User: The target is an ImmA/IrrE family metallo-endopeptidase from Lachnospiraceae.

Target sequence: MFYLTDYEMLLDSADSQDVTVDETSHFCGTQIKGLYLDNHIALSKDLRSDTQKRCILAEELGHYHTTVGDIIDQSSDSNRKQELRARLWSYNKLIGLHGIISCHKAHYTTSYEMADYLGVTEEFLQEALQCYRSKYGICVQYDNYVIYFDPIVVLELI

Starting minibinder sequence: DELRVKQLIVNYRRIMRLLNEDIEEYEEELEEAEENGDSSEEEIEEIKEKIKQVRQFMKDIFKIFVPLVKKYTGNPDFDADDFRKLLNQ

Predicted starting complex, target first:
Amino acid sequence: MFYLTDYEMLLDSADSQDVTVDETSHFCGTQIKGLYLDNHIALSKDLRSDTQKRCILAEELGHYHTTVGDIIDQSSDSNRKQELRARLWSYNKLIGLHGIISCHKAHYTTSYEMADYLGVTEEFLQEALQCYRSKYGICVQYDNYVIYFDPIVVLELI
Amino acid sequence: DELRVKQLIVNYRRIMRLLNEDIEEYEEELEEAEENGDSSEEEIEEIKEKIKQVRQFMKDIFKIFVPLVKKYTGNPDFDADDFRKLLNQ
């Protein structure tokens, strides 16, 4: 019986959609960690952990899944909205409101504990929480829970 | 394949935005290093080399994208000038 890591599961998901992933790319001089080009994703060889790779791969898959030409508007605003759609896809893929609830049920309350439990970097988690705060406001109700985003607190409604 | 060409254009513009941000950061760093008497010639040259590497990477990305976009245009004569025109639409 084979067990796939969280990263290997995301790689398998990409492969099932005919997206190839190269983990050995060189981006010398740049701060780029990954790129999506056509049906190929290139990840920097300098990524040190499967957790980092998973976050970057999810971001590039977000571009794969959400990139459409904006037939009405090719402005800076349109480009920013496309970046947001791609990042939101990745945040929902790896975390989501359900992921935050799962952390609460498992009694993980610090940023470090939550990120480790979710299999993401702390930076990725903080970016996701900022995005969710912008999207939902200070708090949101999900099932019988209320999630506050700054500071991150989950309250159960009885 | 008009959708794929649009996707490639969006991707190209995204990559160029990231690389331009790298250039702007290095140019600011270089300007500060040249104004600060404490910076060595070696430190200044290192920053200049990083800028050169990013600019070369931008050229390499352009060269990679021309045949990718050509693939979906149906134009066997599609070239770099055609790609530049497309980017300006």

Expert: The structures and binding outcomes discussed here are all inferred by computation, and none is measured.

User: The first mutant is Asp22Met, in the binder's first helix. What does it do?

Expert: Asp22 lies against the target's loop residues Thr30 and Gln31 and hydrogen-bonds to the Gln31 backbone. The replacement is predicted to impair binding, so the starting design remains the running best. Methionine also reaches the target's Ile32, but the backbone bond disappears, as does the bond from binder Glu25 to Gln31. Extra nonpolar contact apparently cannot make up for those polar links.

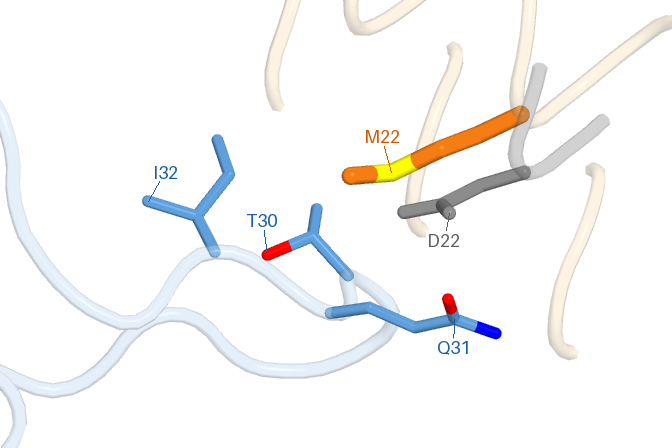
Asp22Met beside target Thr30, Gln31 and Ile32, with the old side chain in gray, the new one in orange and target residues in blue. In every panel, a dashed line is a polar contact in that particular model; the text follows the consensus of the predictions, so the two can differ.

User: What about Arg17Asn + Tyr26Met?

Expert: Arg17 touches the target's Asn79 and forms a salt bridge with its Glu83, while Tyr26 hydrogen-bonds to the backbone of target Gly29. This mutant ranks lower and is dropped. The model cannot place it reliably on the target. Losing the arginine's charge and reach or the tyrosine's hydroxyl could each be responsible.

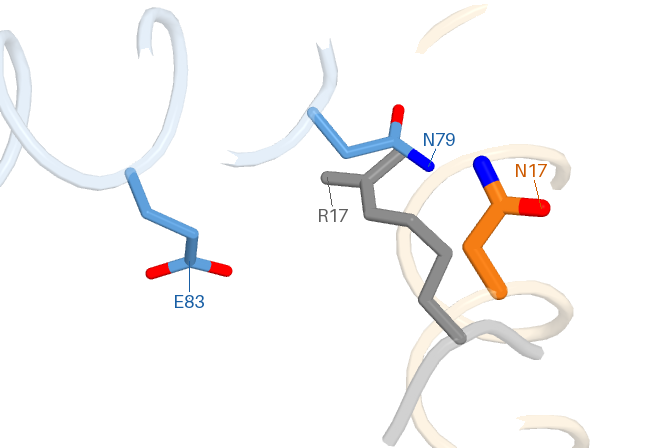
Arg17Asn with target Asn79 and Glu83.

User: How does Leu8Ala fare?

Expert: Leu8, in the first helix, only grazes the target's Asp38. The replacement is predicted to be beneficial, and this mutant becomes the running best. Alanine just brushes the target's Leu37, so the contacts offer no clear explanation.

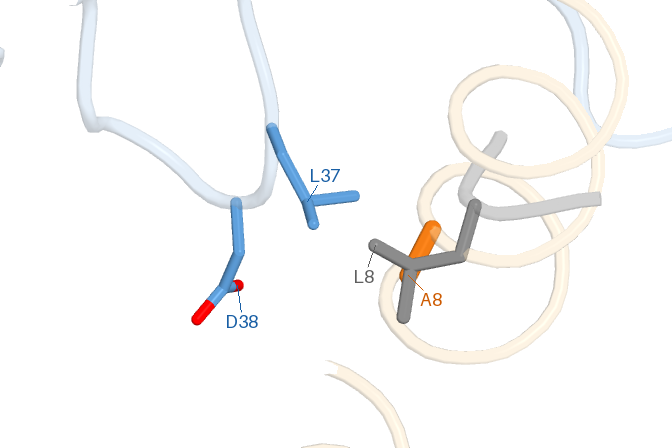
Leu8Ala near target Leu37 and Asp38.

User: And Arg4Lys?

Expert: Arg4, near the start of that helix, forms a salt bridge with the target's Asp38. By the model, the mutant is more likely to bind, so Lys4 joins Ala8 in the running best. Lysine keeps the positive charge but makes no lasting contact with the target. That salt bridge seems dispensable, though the contacts do not account for the gain.

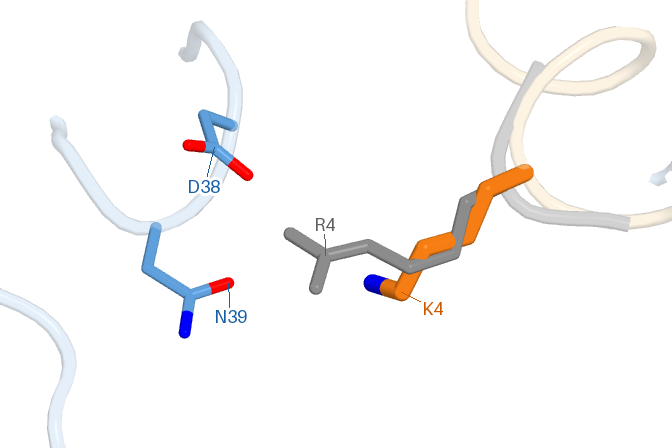
Arg4Lys near target Asp38 and Asn39.

User: What happens with Ile15Ala?

Expert: Ile15 rests against Leu35, in a strand of the target. The mutant ranks far worse and is set aside. Alanine hardly reaches Leu35, binder Asn11 loses its bond to the target's Tyr36 backbone, and binder Gln53 leaves the target's Cys28 and Gly29. Binder Arg14 gains polar links to target His63 and Glu83, without rescuing the design. The isoleucine's nonpolar bulk probably seats the helix against the strand.

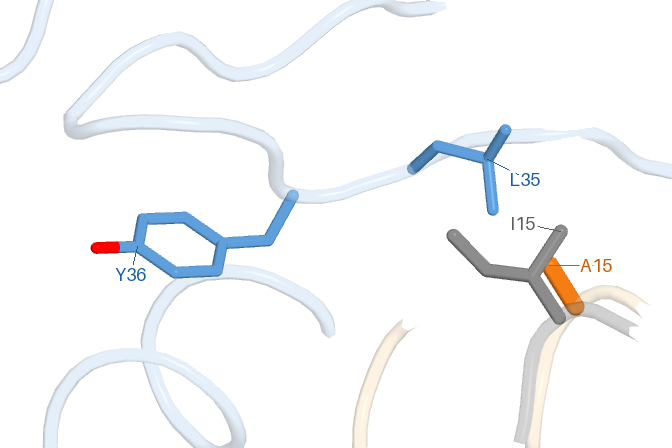
Ile15Ala with target Leu35 and Tyr36.

User: What does the model make of Arg14Met?

Expert: Arg14 forms a salt bridge with Glu60 and leans on His63, both helical residues of the target. The replacement is predicted to be strongly deleterious and is not kept. No dependable bound arrangement emerges. Methionine is long and flexible but uncharged, which suggests that the pairing with Glu60 matters greatly.

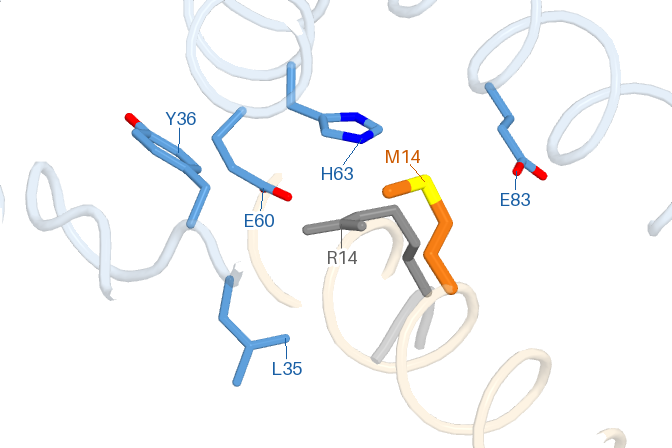
Arg14Met with target residues including Glu60, His63 and Glu83.

User: How about Arg17Gln?

Expert: In the running best, Arg17 lies against the target's Asn79. Glutamine here is predicted to impair binding, so arginine stays. Gln17 has no persistent partner, and binder Lys6, Ile9 and Val10 lose contacts with the target's Gly69 and Ile71. As may be true of asparagine in the earlier pair, a shorter, neutral side chain seems unable to hold this part of the target.

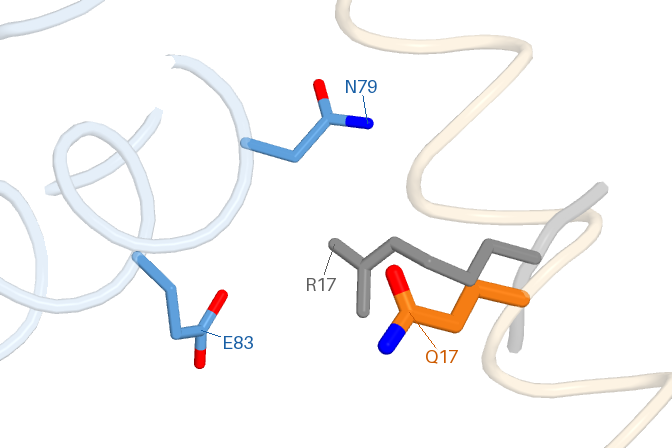
Arg17Gln with target Asn79 and Glu83.

User: And Arg14Phe?

Expert: This replaces the same arginine that pairs with target Glu60 and touches His63. The mutant is much less likely to bind, by the model, and the running best stands. Again the binder's placement is uncertain. Neither an aromatic ring nor methionine substitutes for arginine, so the site probably needs charge and hydrogen bonding as well as bulk.

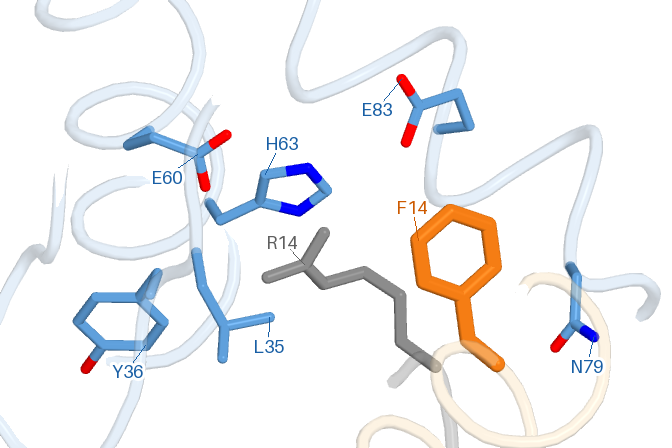
Arg14Phe with target residues including Glu60, His63 and Glu83.

User: What does Val10Leu do?

Expert: Val10, in the first helix, sits against the target's loop residues Thr67 and Gly69. The mutant ranks lower and is discarded. Leucine touches target Ile71 instead, while binder Lys6 loses Gly69, Ile9 loses Ile71, and Arg13 loses its bond to the Ile71 backbone. The larger side chain may push the helix out of its close fit with this loop.

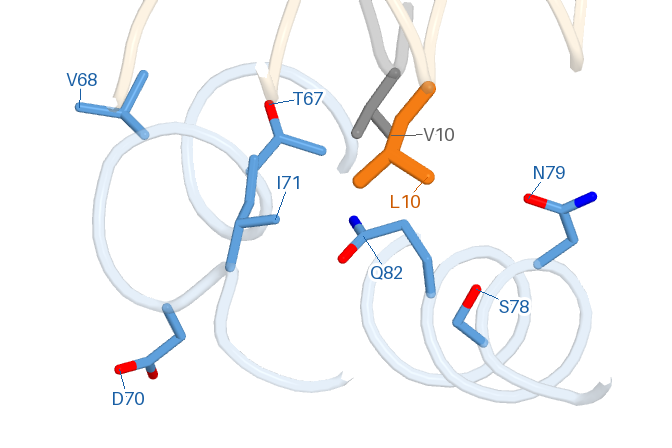
Val10Leu with target residues including Thr67, Val68 and Ile71.

User: What about Lys6Leu + Arg13Phe?

Expert: Lys6 contacts the target's Gly69 and Ile71, and Arg13 bonds to the Ile71 backbone and touches target Gln74. Together the replacements are predicted to impair binding severely, and neither is kept. Leu6 shifts to target Ile72, while Phe13 keeps Gln74 but has no side-chain donor for the backbone bond. Binder Val10 also loses Gly69, and binder Gln89 its backbone bond to Gln74. The hold on this loop probably suffers, though the effect cannot be divided between the replacements.

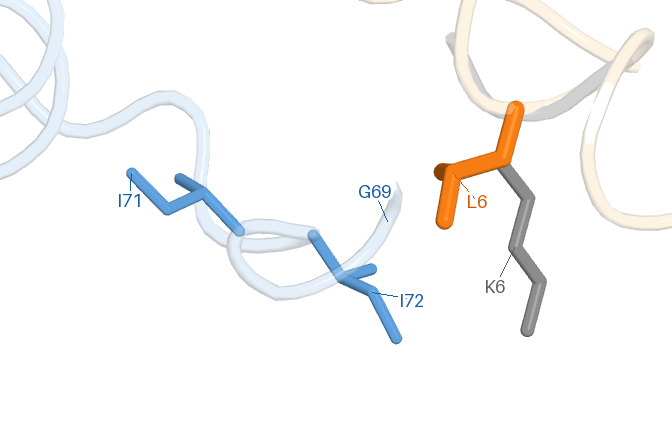
Lys6Leu with target Gly69, Ile71 and Ile72.

User: How does Ile64Phe compare?

Expert: Ile64, in the binder's second helix, meets the target's Leu37. The replacement is predicted to be neutral, leaving the running best unchanged. Phenylalanine also meets Leu37, although binder Gln89 loses its bond to target Gln74. Either nonpolar side chain seems adequate here.

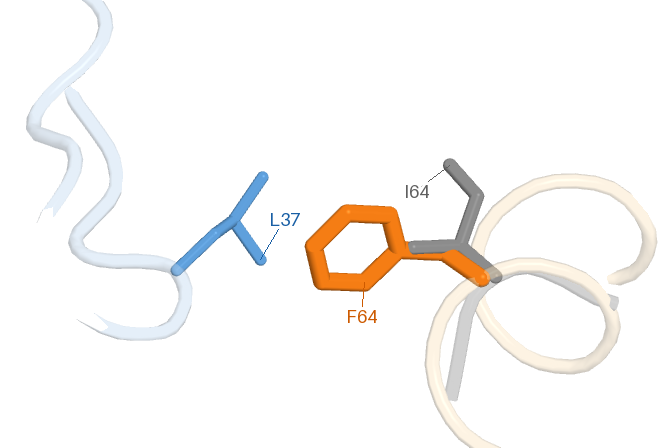
Ile64Phe beside target Leu37.

User: And next door, Phe65Val?

Expert: Phe65 also presses against the target's Leu37. This mutant ranks worse, so phenylalanine is retained. Valine scarcely reaches Leu37, and binder Lys6, Ile9 and Val10 lose contacts along the target's Thr67 to Ile71 loop, despite gains at binder Arg14 and Tyr72. The large ring likely fills space that valine cannot.

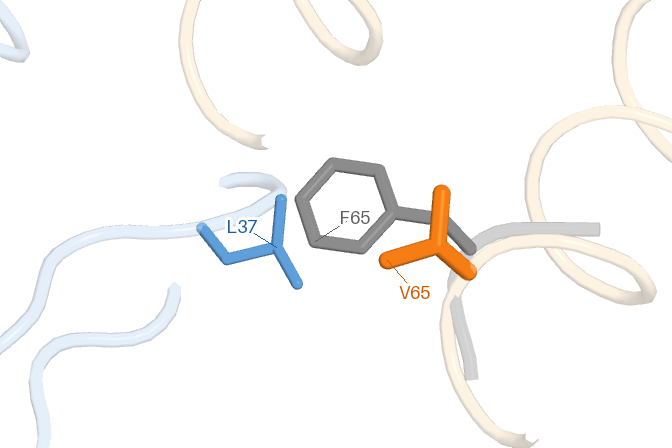
Phe65Val beside target Leu37.

User: What comes of Glu25Pro + Leu68Phe?

Expert: Glu25, in the first helix, hydrogen-bonds to the target's Gln31, and Leu68, in the second, touches the target's Leu37 and Asp38. The model rates this mutant less likely to bind, and it is dropped. Phe68 keeps both partners, and binder Lys4 and Tyr72 gain contacts with Asp38. However, Pro25 loses Gln31, and binder Tyr26, Gln53 and Val54 lose contacts with the target's Cys28 to Thr30 stretch. Proline may distort the helix there, but the pair does not isolate its effect.

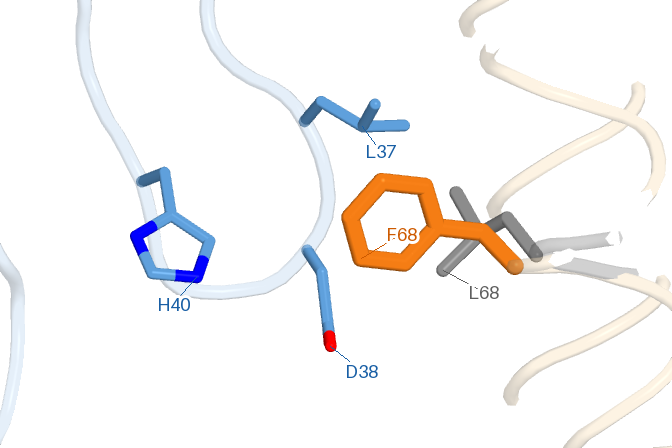
Leu68Phe with target Leu37, Asp38 and His40.

User: What about Lys50Leu + Lys63Tyr?

Expert: Both lie in the second helix, where Lys50 skims the target's Gly29 and Lys63 has no regular target partner. The pair is predicted to improve binding, and both replacements enter the running best. Leu50 still only skims Gly29, Tyr63 stays unengaged, and binder Gln89 loses its bond to target Gln74. These contacts do not explain the gain, and neither replacement can be credited alone.

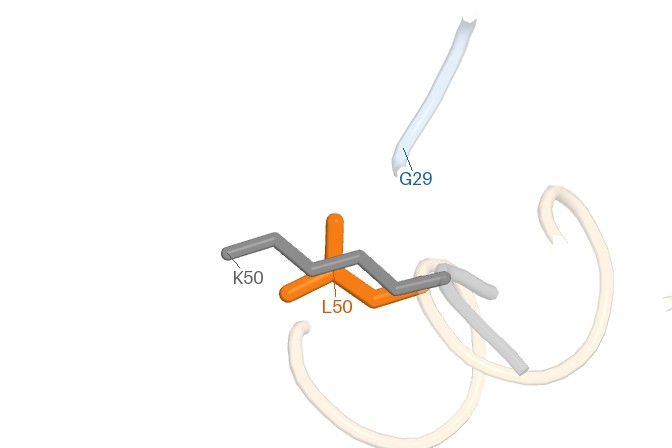
Lys50Leu near target Gly29.

User: How does Gln53Glu do?

Expert: Gln53, in the same helix, touches the target's Cys28 and Gly29 and bonds to the Gly29 backbone. The mutant ranks about level with the running best and is not adopted. Glutamate loses Cys28 but keeps both the contact and the bond with Gly29, which may be why the added charge is tolerated.

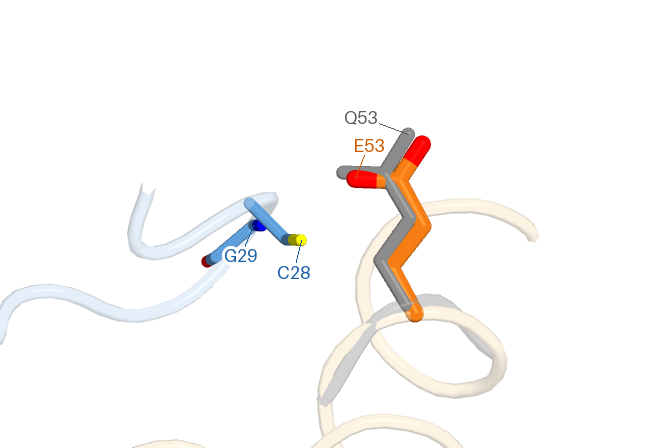
Gln53Glu with target Cys28 and Gly29.

User: And Asn11Ser + Pro67Gly?

Expert: Asn11 lies against the target's Tyr36 and hydrogen-bonds to its backbone, while binder Pro67 has no stable contact with the target. The combination is predicted to be highly deleterious and is rejected. Ser11 still touches Tyr36 but loses the bond, and Gly67 remains unengaged. The start of the first helix rearranges: binder Leu3, Lys4 and Gln7 find new partners, while Lys6, Gln7 and Ile9 lose links to the target's Thr67 to Ile71 loop. Serine may be too short for the bond, though glycine's flexibility could also contribute.

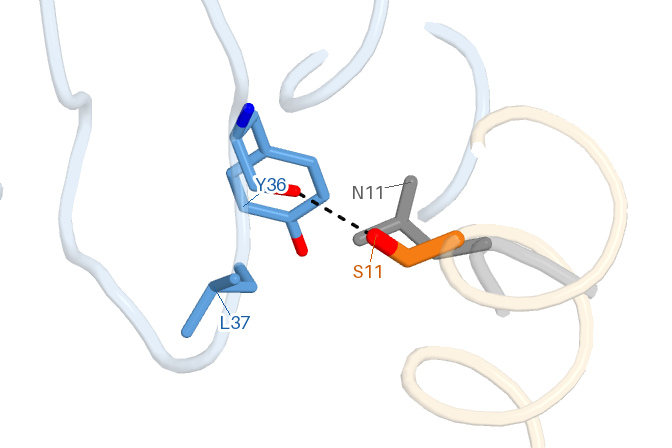
Asn11Ser with target Tyr36 and Leu37.

User: What does Asp60Met do?

Expert: Asp60, in the binder's second helix, makes no consistent contact with the target. The predicted effect is neutral, and the running best stays. Methionine makes none either, so the position probably matters little to the interface.

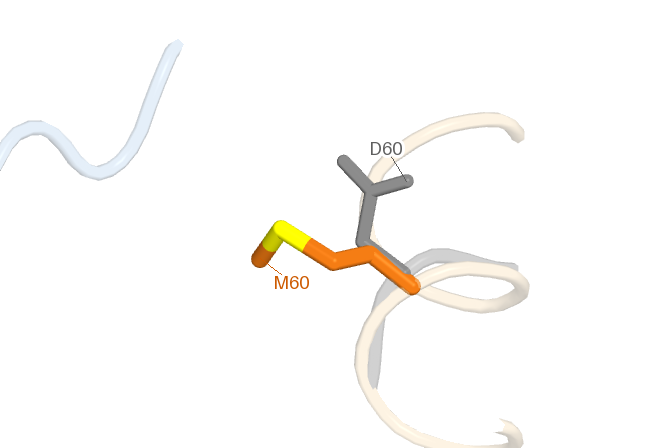
Close-up of Asp60Met, with no target residue near enough to be drawn.

User: Which design is best overall?

Expert: The one carrying Arg4Lys + Leu8Ala + Lys50Leu + Lys63Tyr. It ranks far higher than the start, and its interface is predicted with confidence, although none of these replacements makes a firm target contact.

Final sequence: DELKVKQAIVNYRRIMRLLNEDIEEYEEELEEAEENGDSSEEEIEEIKELIKQVRQFMKDIFYIFVPLVKKYTGNPDFDADDFRKLLNQ

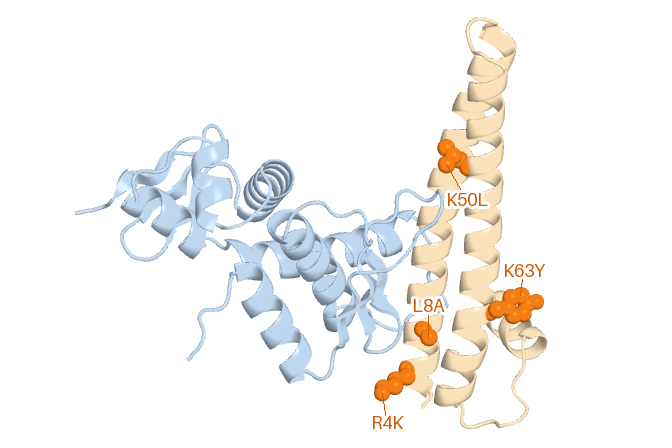
The final complex, with the target in pale blue, the binder in pale orange and side chains that differ from the start as orange spheres.

User: So what does this target want from a binder?

Expert: The predictions favor a first helix that carries Arg14 against the target's Glu60 and His63, a bulky nonpolar Ile15 against its Leu35, and a long Arg17 reaching its Asn79. They also favor compact Val10 beside the target's Thr67 and Gly69, and Asp22 bonding to its Gln31 backbone. Binder Lys6, Asn11, Arg13, Glu25 and Tyr26 look worth keeping, most of them for hydrogen bonds, though they were changed only in pairs.

In the second helix, the predictions favor a large nonpolar residue such as Phe65 against the target's Leu37. Binder position 64 accepts isoleucine or phenylalanine, position 53 glutamine or glutamate, and position 60 aspartate or methionine. The modelled interface also has binder Leu19, Val54 and Phe57 around the target's Thr30, and Lys71 and Tyr72 at its Asp38, all untested by replacement.

The predictions argue against removing the charge at binder positions 14 or 17, shrinking 15 or 65, enlarging 10, or trading hydrogen bonds to the target's backbone for nonpolar contact.